# Editing a minibinder against a DUF2007 domain-containing protein

A tyrosine on a helix marked the binding site of the target, a DUF2007 domain-containing protein from Bacteroidota. Hydrophobic and acidic side chains continued along that helix, flanked by loops bearing lysine, histidine and methionine.

Target sequence: MEENLREVFSAEKMYKIEIIQGFLNENNIESFVLNQRGSEFPVGETRLFVDEKDEAKAKEIVAAHEM

Starting sequence of the 94-residue binder: SAAERARRELERLVLEFFRRLDVEGPEKVARAFVGVIATELERGELTEEKGERWLAIARRVFRSVIREKEAPEEAGFAEETLRRLRRAVERAVQ

Predicted complex (target, then binder):
Amino acid sequence: MEENLREVFSAEKMYKIEIIQGFLNENNIESFVLNQRGSEFPVGETRLFVDEKDEAKAKEIVAAHEM
Amino acid sequence: SAAERARRELERLVLEFFRRLDVEGPEKVARAFVGVIATELERGELTEEKGERWLAIARRVFRSVIREKEAPEEAGFAEETLRRLRRAVERAVQ
Repeated sequence: MEENLREVFSAEKMYKIEIIQGFLNENNIESFVLNQRGSEFPVGETRLFVDEKDEAKAKEIVAAHEM
Repeated sequence: SAAERARRELERLVLEFFRRLDVEGPEKVARAFVGVIATELERGELTEEKGERWLAIARRVFRSVIREKEAPEEAGFAEETLRRLRRAVERAVQ
């Protein structure tokens, strides 16, 4: 399961993760936040992952919303 | 054009919120966020369903910014901005 996950985005600010995750959801791409704490206040960068099958499309969506 | 004015209005409103909340790089973030529906706006093809989904994302984003900035007192401004965004989206919906 986890070996099939691919990172497609990362950011220090959680609201940027929220923006990208929202748009992935609108495109029927499930995404997963994996970070060091799992708290509302991230320490360091928060990383966003998708299943390998969705990586190419997710990266296109991320590139279209580059902040 | 009418499409360009609609896009600019949405960007202006989002930018006002991001500047008020001291978001870093607020112009770029606002442009990216409105960019999700820019193609539909430019083609006059924005549907009611797409507009509602975009507004739902906007509410989620504004709440996340308020939480990140620890600024719960800005909730009223966020709600007013969301109402203005809704009106602008409704004018643009085909």

The binder's V23, S64 and V65 lay against that tyrosine, target Y15. Binder helix 2 covered target F23, H65 and M67, while helix 3 formed salt bridges with target K13, E18 and E26. Each round edited the parent sequence, meaning the best design so far. All structures and outcomes here were computed, and remain plausible but untested predictions.

## Round 1: R60Q and R67V

Against the target, the R60Q/R67V form was predicted to perform better than the parent sequence. Both helix 3 arginines had formed salt bridges with target E18, whereas Q60 only grazed it and V67 made no lasting contact. Binder S64 lost its hydrogen bond to the target's Y15 backbone and now bonded to E18. The lost bridges did not explain the gain. Both edits were carried forward.

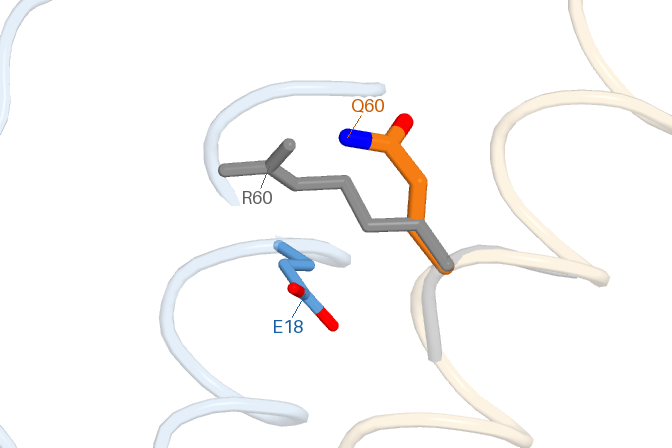
R60Q beside target E18, with the old binder laid onto the new pose, the old side chain in gray, the new in orange and the target residue in blue. The close-ups each come from a single predicted structure, whose polar contacts are dashed; the text counts only contacts that most of the models share.

## Round 2: G35F

With G35F, the binder was predicted to underperform the parent sequence by a wide margin. The helix 2 glycine had lightly brushed target F23, and the variant could not be placed reliably. A phenyl ring probably needed more room than this close approach allowed. G35 stayed.

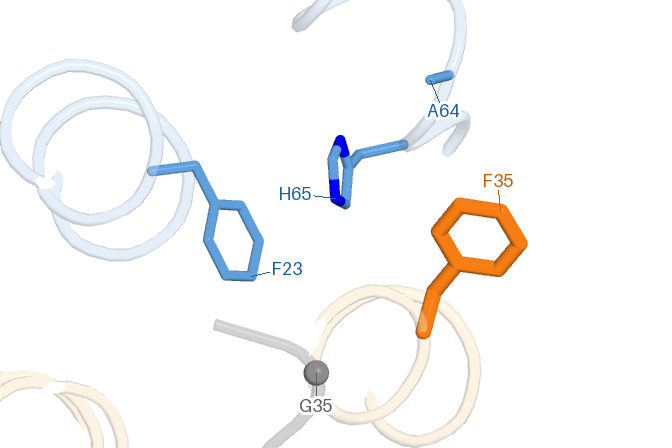
G35F with target F23, A64 and H65.

## Round 3: V36E and Q60N

The V36E/Q60N pair was a predicted loser for binding the target. Binder V36 had rested on target G22 and F23; glutamate kept only F23. Binder N60, like the glutamine, skimmed target E18. Placing a charge against a nonpolar patch was a plausible cost, although neither edit was tested alone. Both were dropped.

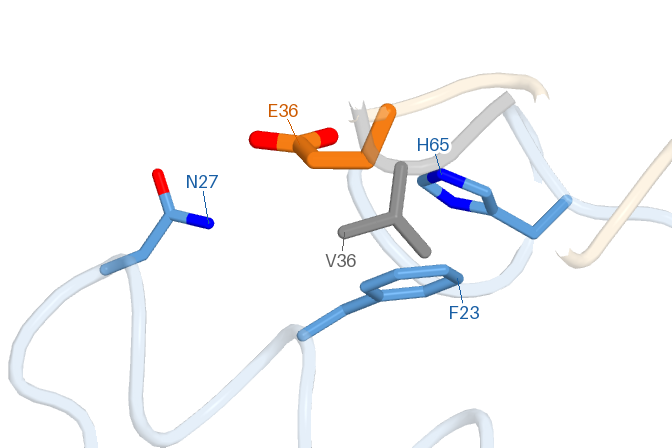
V36E with target F23, N27 and H65, the old binder superimposed on the new pose.

## Round 4: V23H and S64N

V23H and S64N, applied together, yielded a much looser predicted binder. In the parent sequence, loop residue V23 touched target Y15, while S64 fitted against target M14 and Y15 and hydrogen-bonded to E18. No dependable complex emerged. Either larger, polar replacement might have disturbed the fit around the tyrosine, and neither was kept.

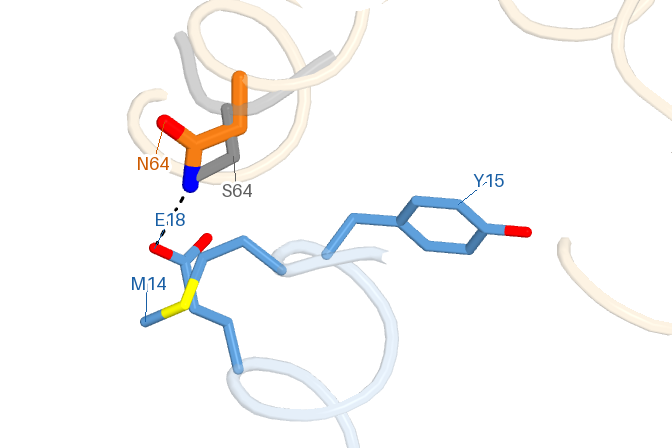
S64N with target M14, Y15 and E18.

## Round 5: A32G and R53F

Versus the parent sequence, the A32G/R53F variant was expected to be by far the weaker binder. Binder A32 had touched target M67, and binder R53 had paired with target E26. The variant's placement was uncertain, but glycine can destabilize a helix and phenylalanine cannot form a salt bridge, so either could have contributed. Both were discarded.

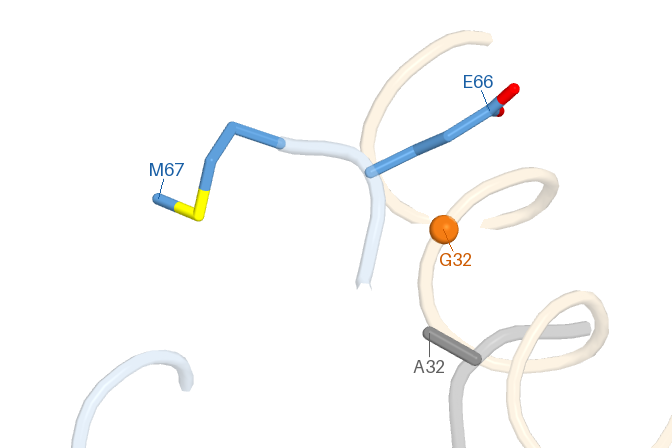
A32G near target E66 and M67.

## Round 6: V36F and E68L

Against the target, the V36F/E68L form was predicted to perform far worse than the parent sequence. Binder F36 still met target G22 and F23, though with much more bulk. Binder L68 lay against target K13 and Y15 but lacked the glutamate's salt bridge to K13. Crowding, lost charge pairing or both may have outweighed the added packing. Neither edit was retained.

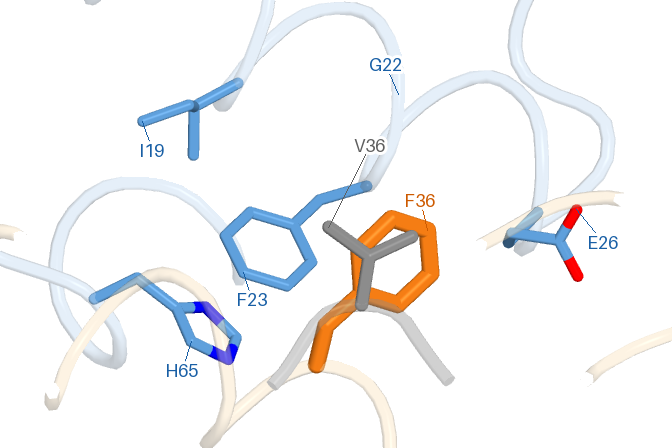
V36F among target I19, G22, F23, E26 and H65.

## Round 7: E68R

With E68R, the modelled binder severely underperformed the parent sequence. Binder E68 had formed a salt bridge with target K13, and the arginine variant found no convincing position. Replacing attraction with repulsion was the likely cause, consistent with round 6, which also removed the acid. E68 remained.

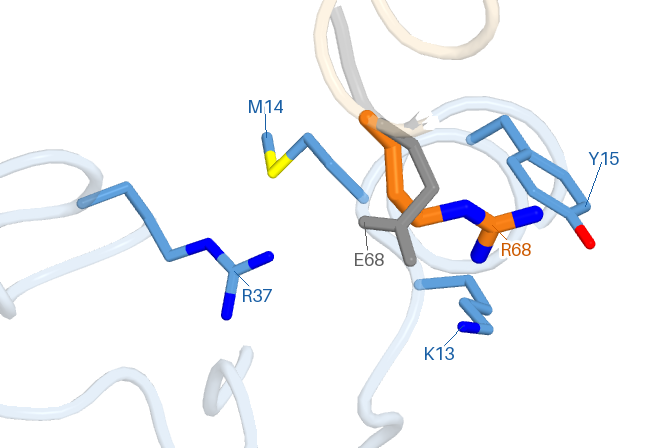
E68R laid onto the earlier design's pose, with target K13, M14, Y15 and R37.

## Round 8: A32Q

A32Q was a predicted winner for binding the target. The helix 2 alanine had reached only target M67. Glutamine preserved that contact while lying against target H65 and hydrogen-bonding to it. Its length and amide tip apparently suited a loop offering both nonpolar surface and a polar partner. Q32 joined the parent sequence.

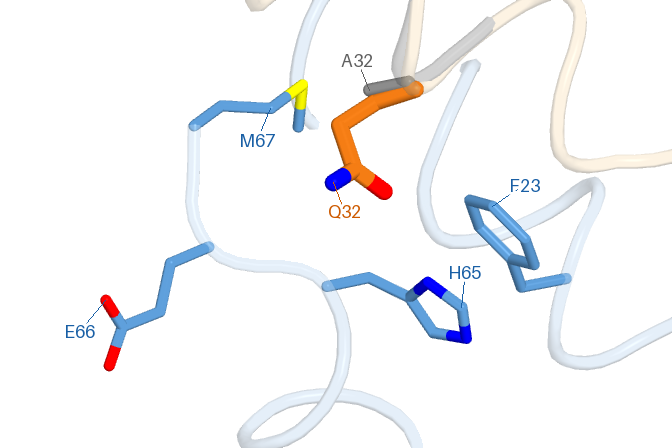
A32Q with target F23, H65, E66 and M67.

## Round 9: K50Y and S64M

K50Y and S64M, applied to this binder, yielded far looser predicted binding. These helix 3 edits removed the lysine that paired with target E26 and the serine that bonded to target E18. Without a trustworthy arrangement of the new complex, their effects could not be traced further. Both were set aside.

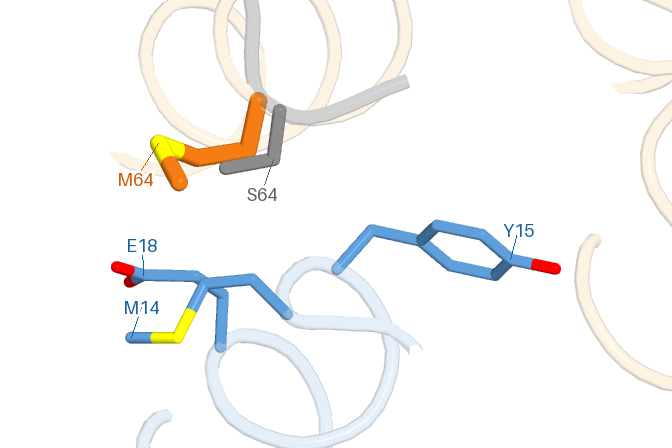
S64M with target M14, Y15 and E18.

## Round 10: K28A and Q32A

Versus the parent sequence, the K28A/Q32A variant was expected to be the weaker binder. Binder K28 had leaned on target M67, which A28 scarcely reached. Binder A32 kept M67 but lost target H65. Undoing round 8 could have accounted for the decline, leaving the lysine's worth unresolved. K28 and Q32 stayed.

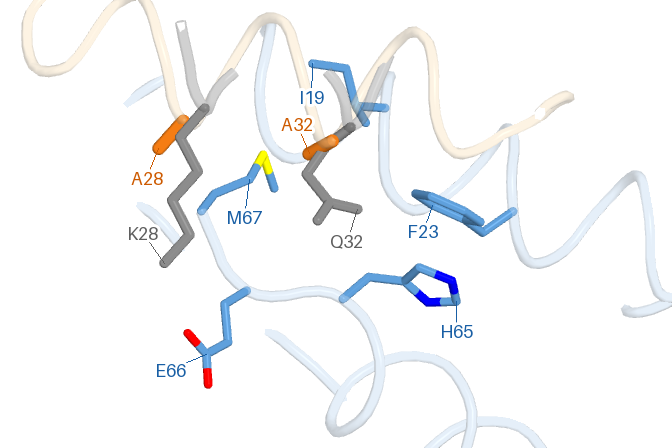
Q32A and K28A with target I19, F23, H65, E66 and M67.

## Round 11: I57L and A88V

Against the target, the I57L/A88V form was predicted to perform better than the parent sequence. Binder I57 had only brushed target E18 and G22, whereas leucine settled against E18. Position 88, on helix 4, had no persistent target contact before or after. Leucine's different branching may have improved the fit, or valine may have acted through the binder's fold. Both were carried forward.

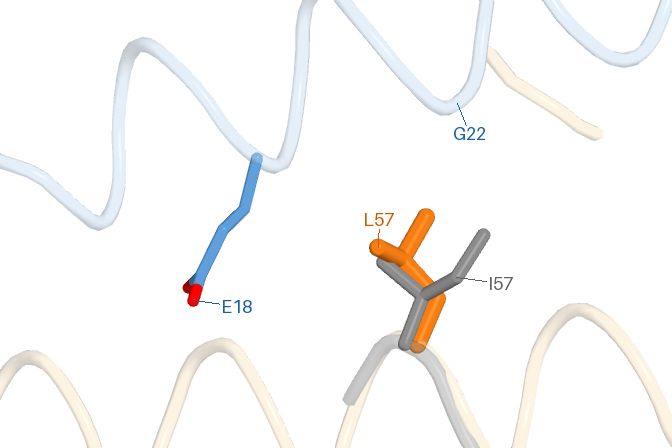
I57L beside target E18 and G22.

## Round 12: Q32A and S64D

With Q32A and S64D, the binder was predicted to underperform the parent sequence. Alanine again gave up target H65, and binder K28 slipped off target M67. Binder D64 kept target M14 but lost Y15, and put a negative charge beside target E18, where serine had offered a hydrogen bond. Both edits plausibly hurt, and neither was kept.

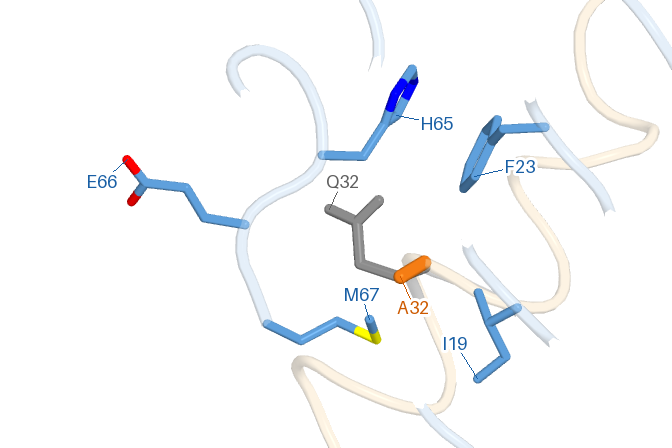
Q32A with target I19, F23, H65, E66 and M67.

## Round 13: F33M and S64M

The F33M/S64M pair was a heavy loser for predicted binding. Binder M33 touched target I19, as phenylalanine had. Binder M64 still met target M14 and Y15 but made no hydrogen bond to E18, and binder Q32 lost its bond to target H65. The missing polar contacts offered a possible explanation, without isolating either edit. Both were dropped.

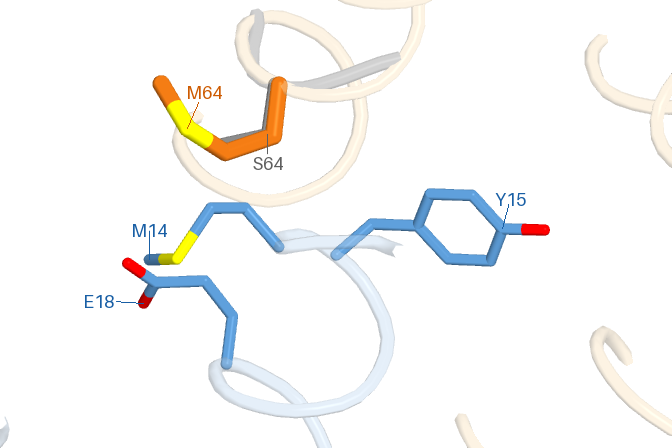
S64M against target M14, Y15 and E18.

## Round 14: V65A

V65A, applied to helix 3, yielded a looser predicted binder. Valine had pressed against target Y15, while alanine hardly reached it, suggesting that the ring needed fuller hydrophobic cover. Binder Q32 also stopped packing against target H65 and moved its hydrogen bond to that residue's backbone. V65 was retained.

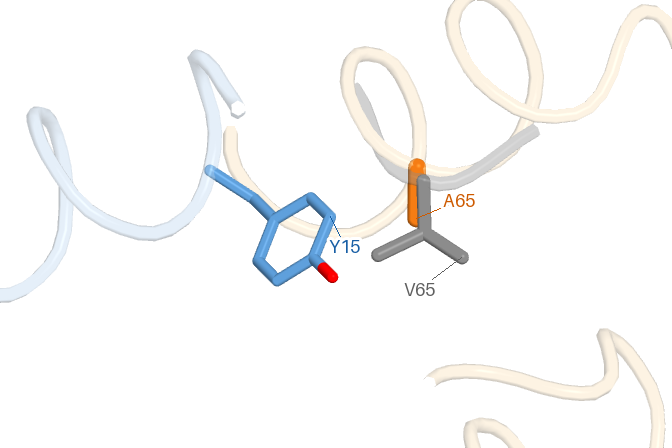
V65A beside target Y15.

## Round 15: Q32Y and L57R

Versus the parent sequence, the Q32Y/L57R variant was expected to be the weaker binder. Binder Y32 spread across target H65, E66 and M67 without glutamine's hydrogen bond. Binder R57 kept target E18 and added packing and a hydrogen bond with target Q21, while binder V29 replaced K28 against M67. The wider contact apparently did not repay the losses, and both edits were discarded.

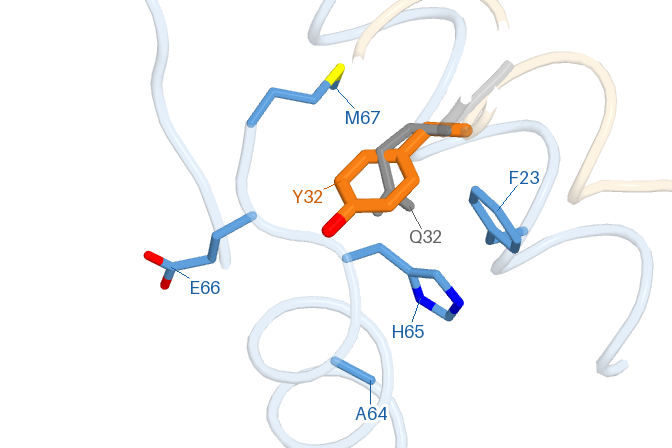
Q32Y with target F23, A64, H65, E66 and M67.

## Round 16: F33L

Against the target, the F33L form was predicted to perform on a par with the parent sequence. Either side chain reached target I19 from helix 2, so an aromatic ring seemed unnecessary. Binder Q32 shifted to the backbone of target H65 as in round 14, here without evident cost. The parent sequence kept F33.

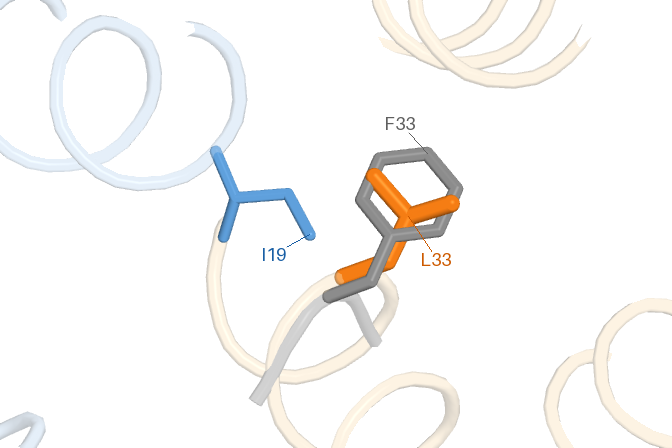
F33L beside target I19.

## Round 17: V67R

With V67R, the modelled binder performed like the parent sequence. Neither residue held a stable target contact, and arginine did not recover its original bridge to target E18. This hinted that R60Q had mattered more in round 1, although the surrounding sequence had since changed. V67 stayed.

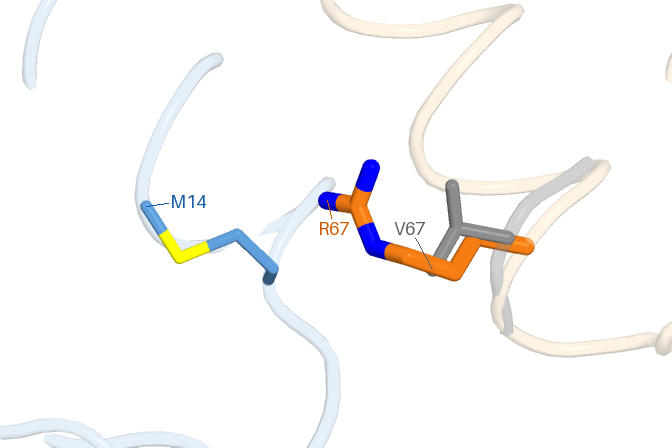
V67R with target M14.

## Round 18: K50G

K50G was predicted to be neutral for binding the target. Glycine gave up the lysine's salt bridge with target E26 and supplied no replacement. Binder R53 also paired with E26, perhaps making the lysine dispensable. The edit was not adopted.

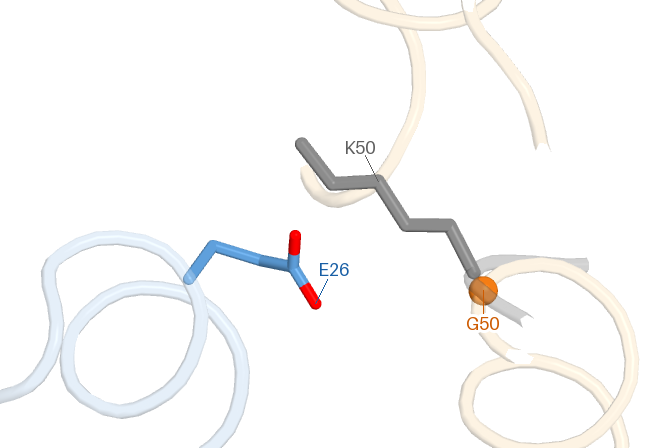
K50G with target E26.

## Round 19: V29Y

V29Y, applied to helix 2, yielded a much looser predicted binder. Valine had rested on target Y15; tyrosine instead reached target K16 and M67, hydrogen-bonding to K16. Binder Q32 moved onto target I19 and F23 and bonded to the H65 backbone. The large ring probably disrupted the local fit while sacrificing contact with Y15. V29 remained.

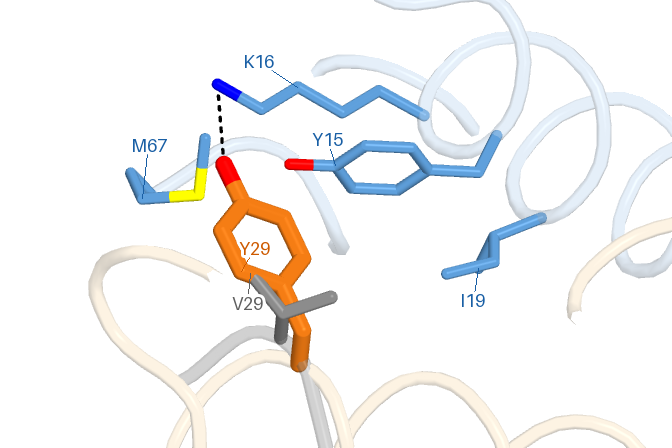
V29Y among target Y15, K16, I19 and M67.

## The design with R60Q, R67V, A32Q, I57L and A88V

The best design overall came from round 11, and its predicted binding was far better than that of the starting sequence, with a confidently modelled interface.

Final sequence: SAAERARRELERLVLEFFRRLDVEGPEKVARQFVGVIATELERGELTEEKGERWLALARQVFRSVIVEKEAPEEAGFAEETLRRLRRVVERAVQ

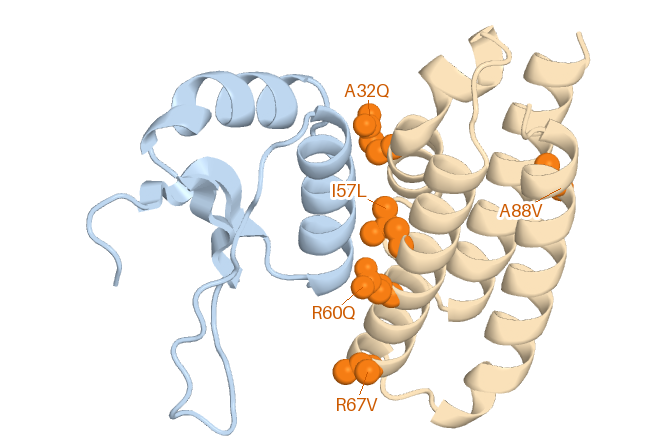
The final complex, with the target in pale blue, the binder in pale orange and side chains that differ from the start as orange spheres.

The predictions favored compact hydrophobic residues around target Y15, supplied by binder V23, V29 and V65, with single edits supporting the last two. Along helix 2, they favored glutamine at 32 for target H65 and M67, phenylalanine or leucine at 33 for target I19, and glycine at 35 near target F23. On helix 3, they favored glutamate at 68 opposite target K13.

Paired edits gave less direct support to binder V36 against target F23, binder R53 opposite target E26, and binder L57, Q60 and a small, hydrogen-bonding S64 around target E18. Binder positions 50 and 67 each tolerated a substitution. The predictions disfavored aromatic bulk at 29 or 35, alanine at 65 and positive charge at 68, as well as every combination that replaced V36 or S64.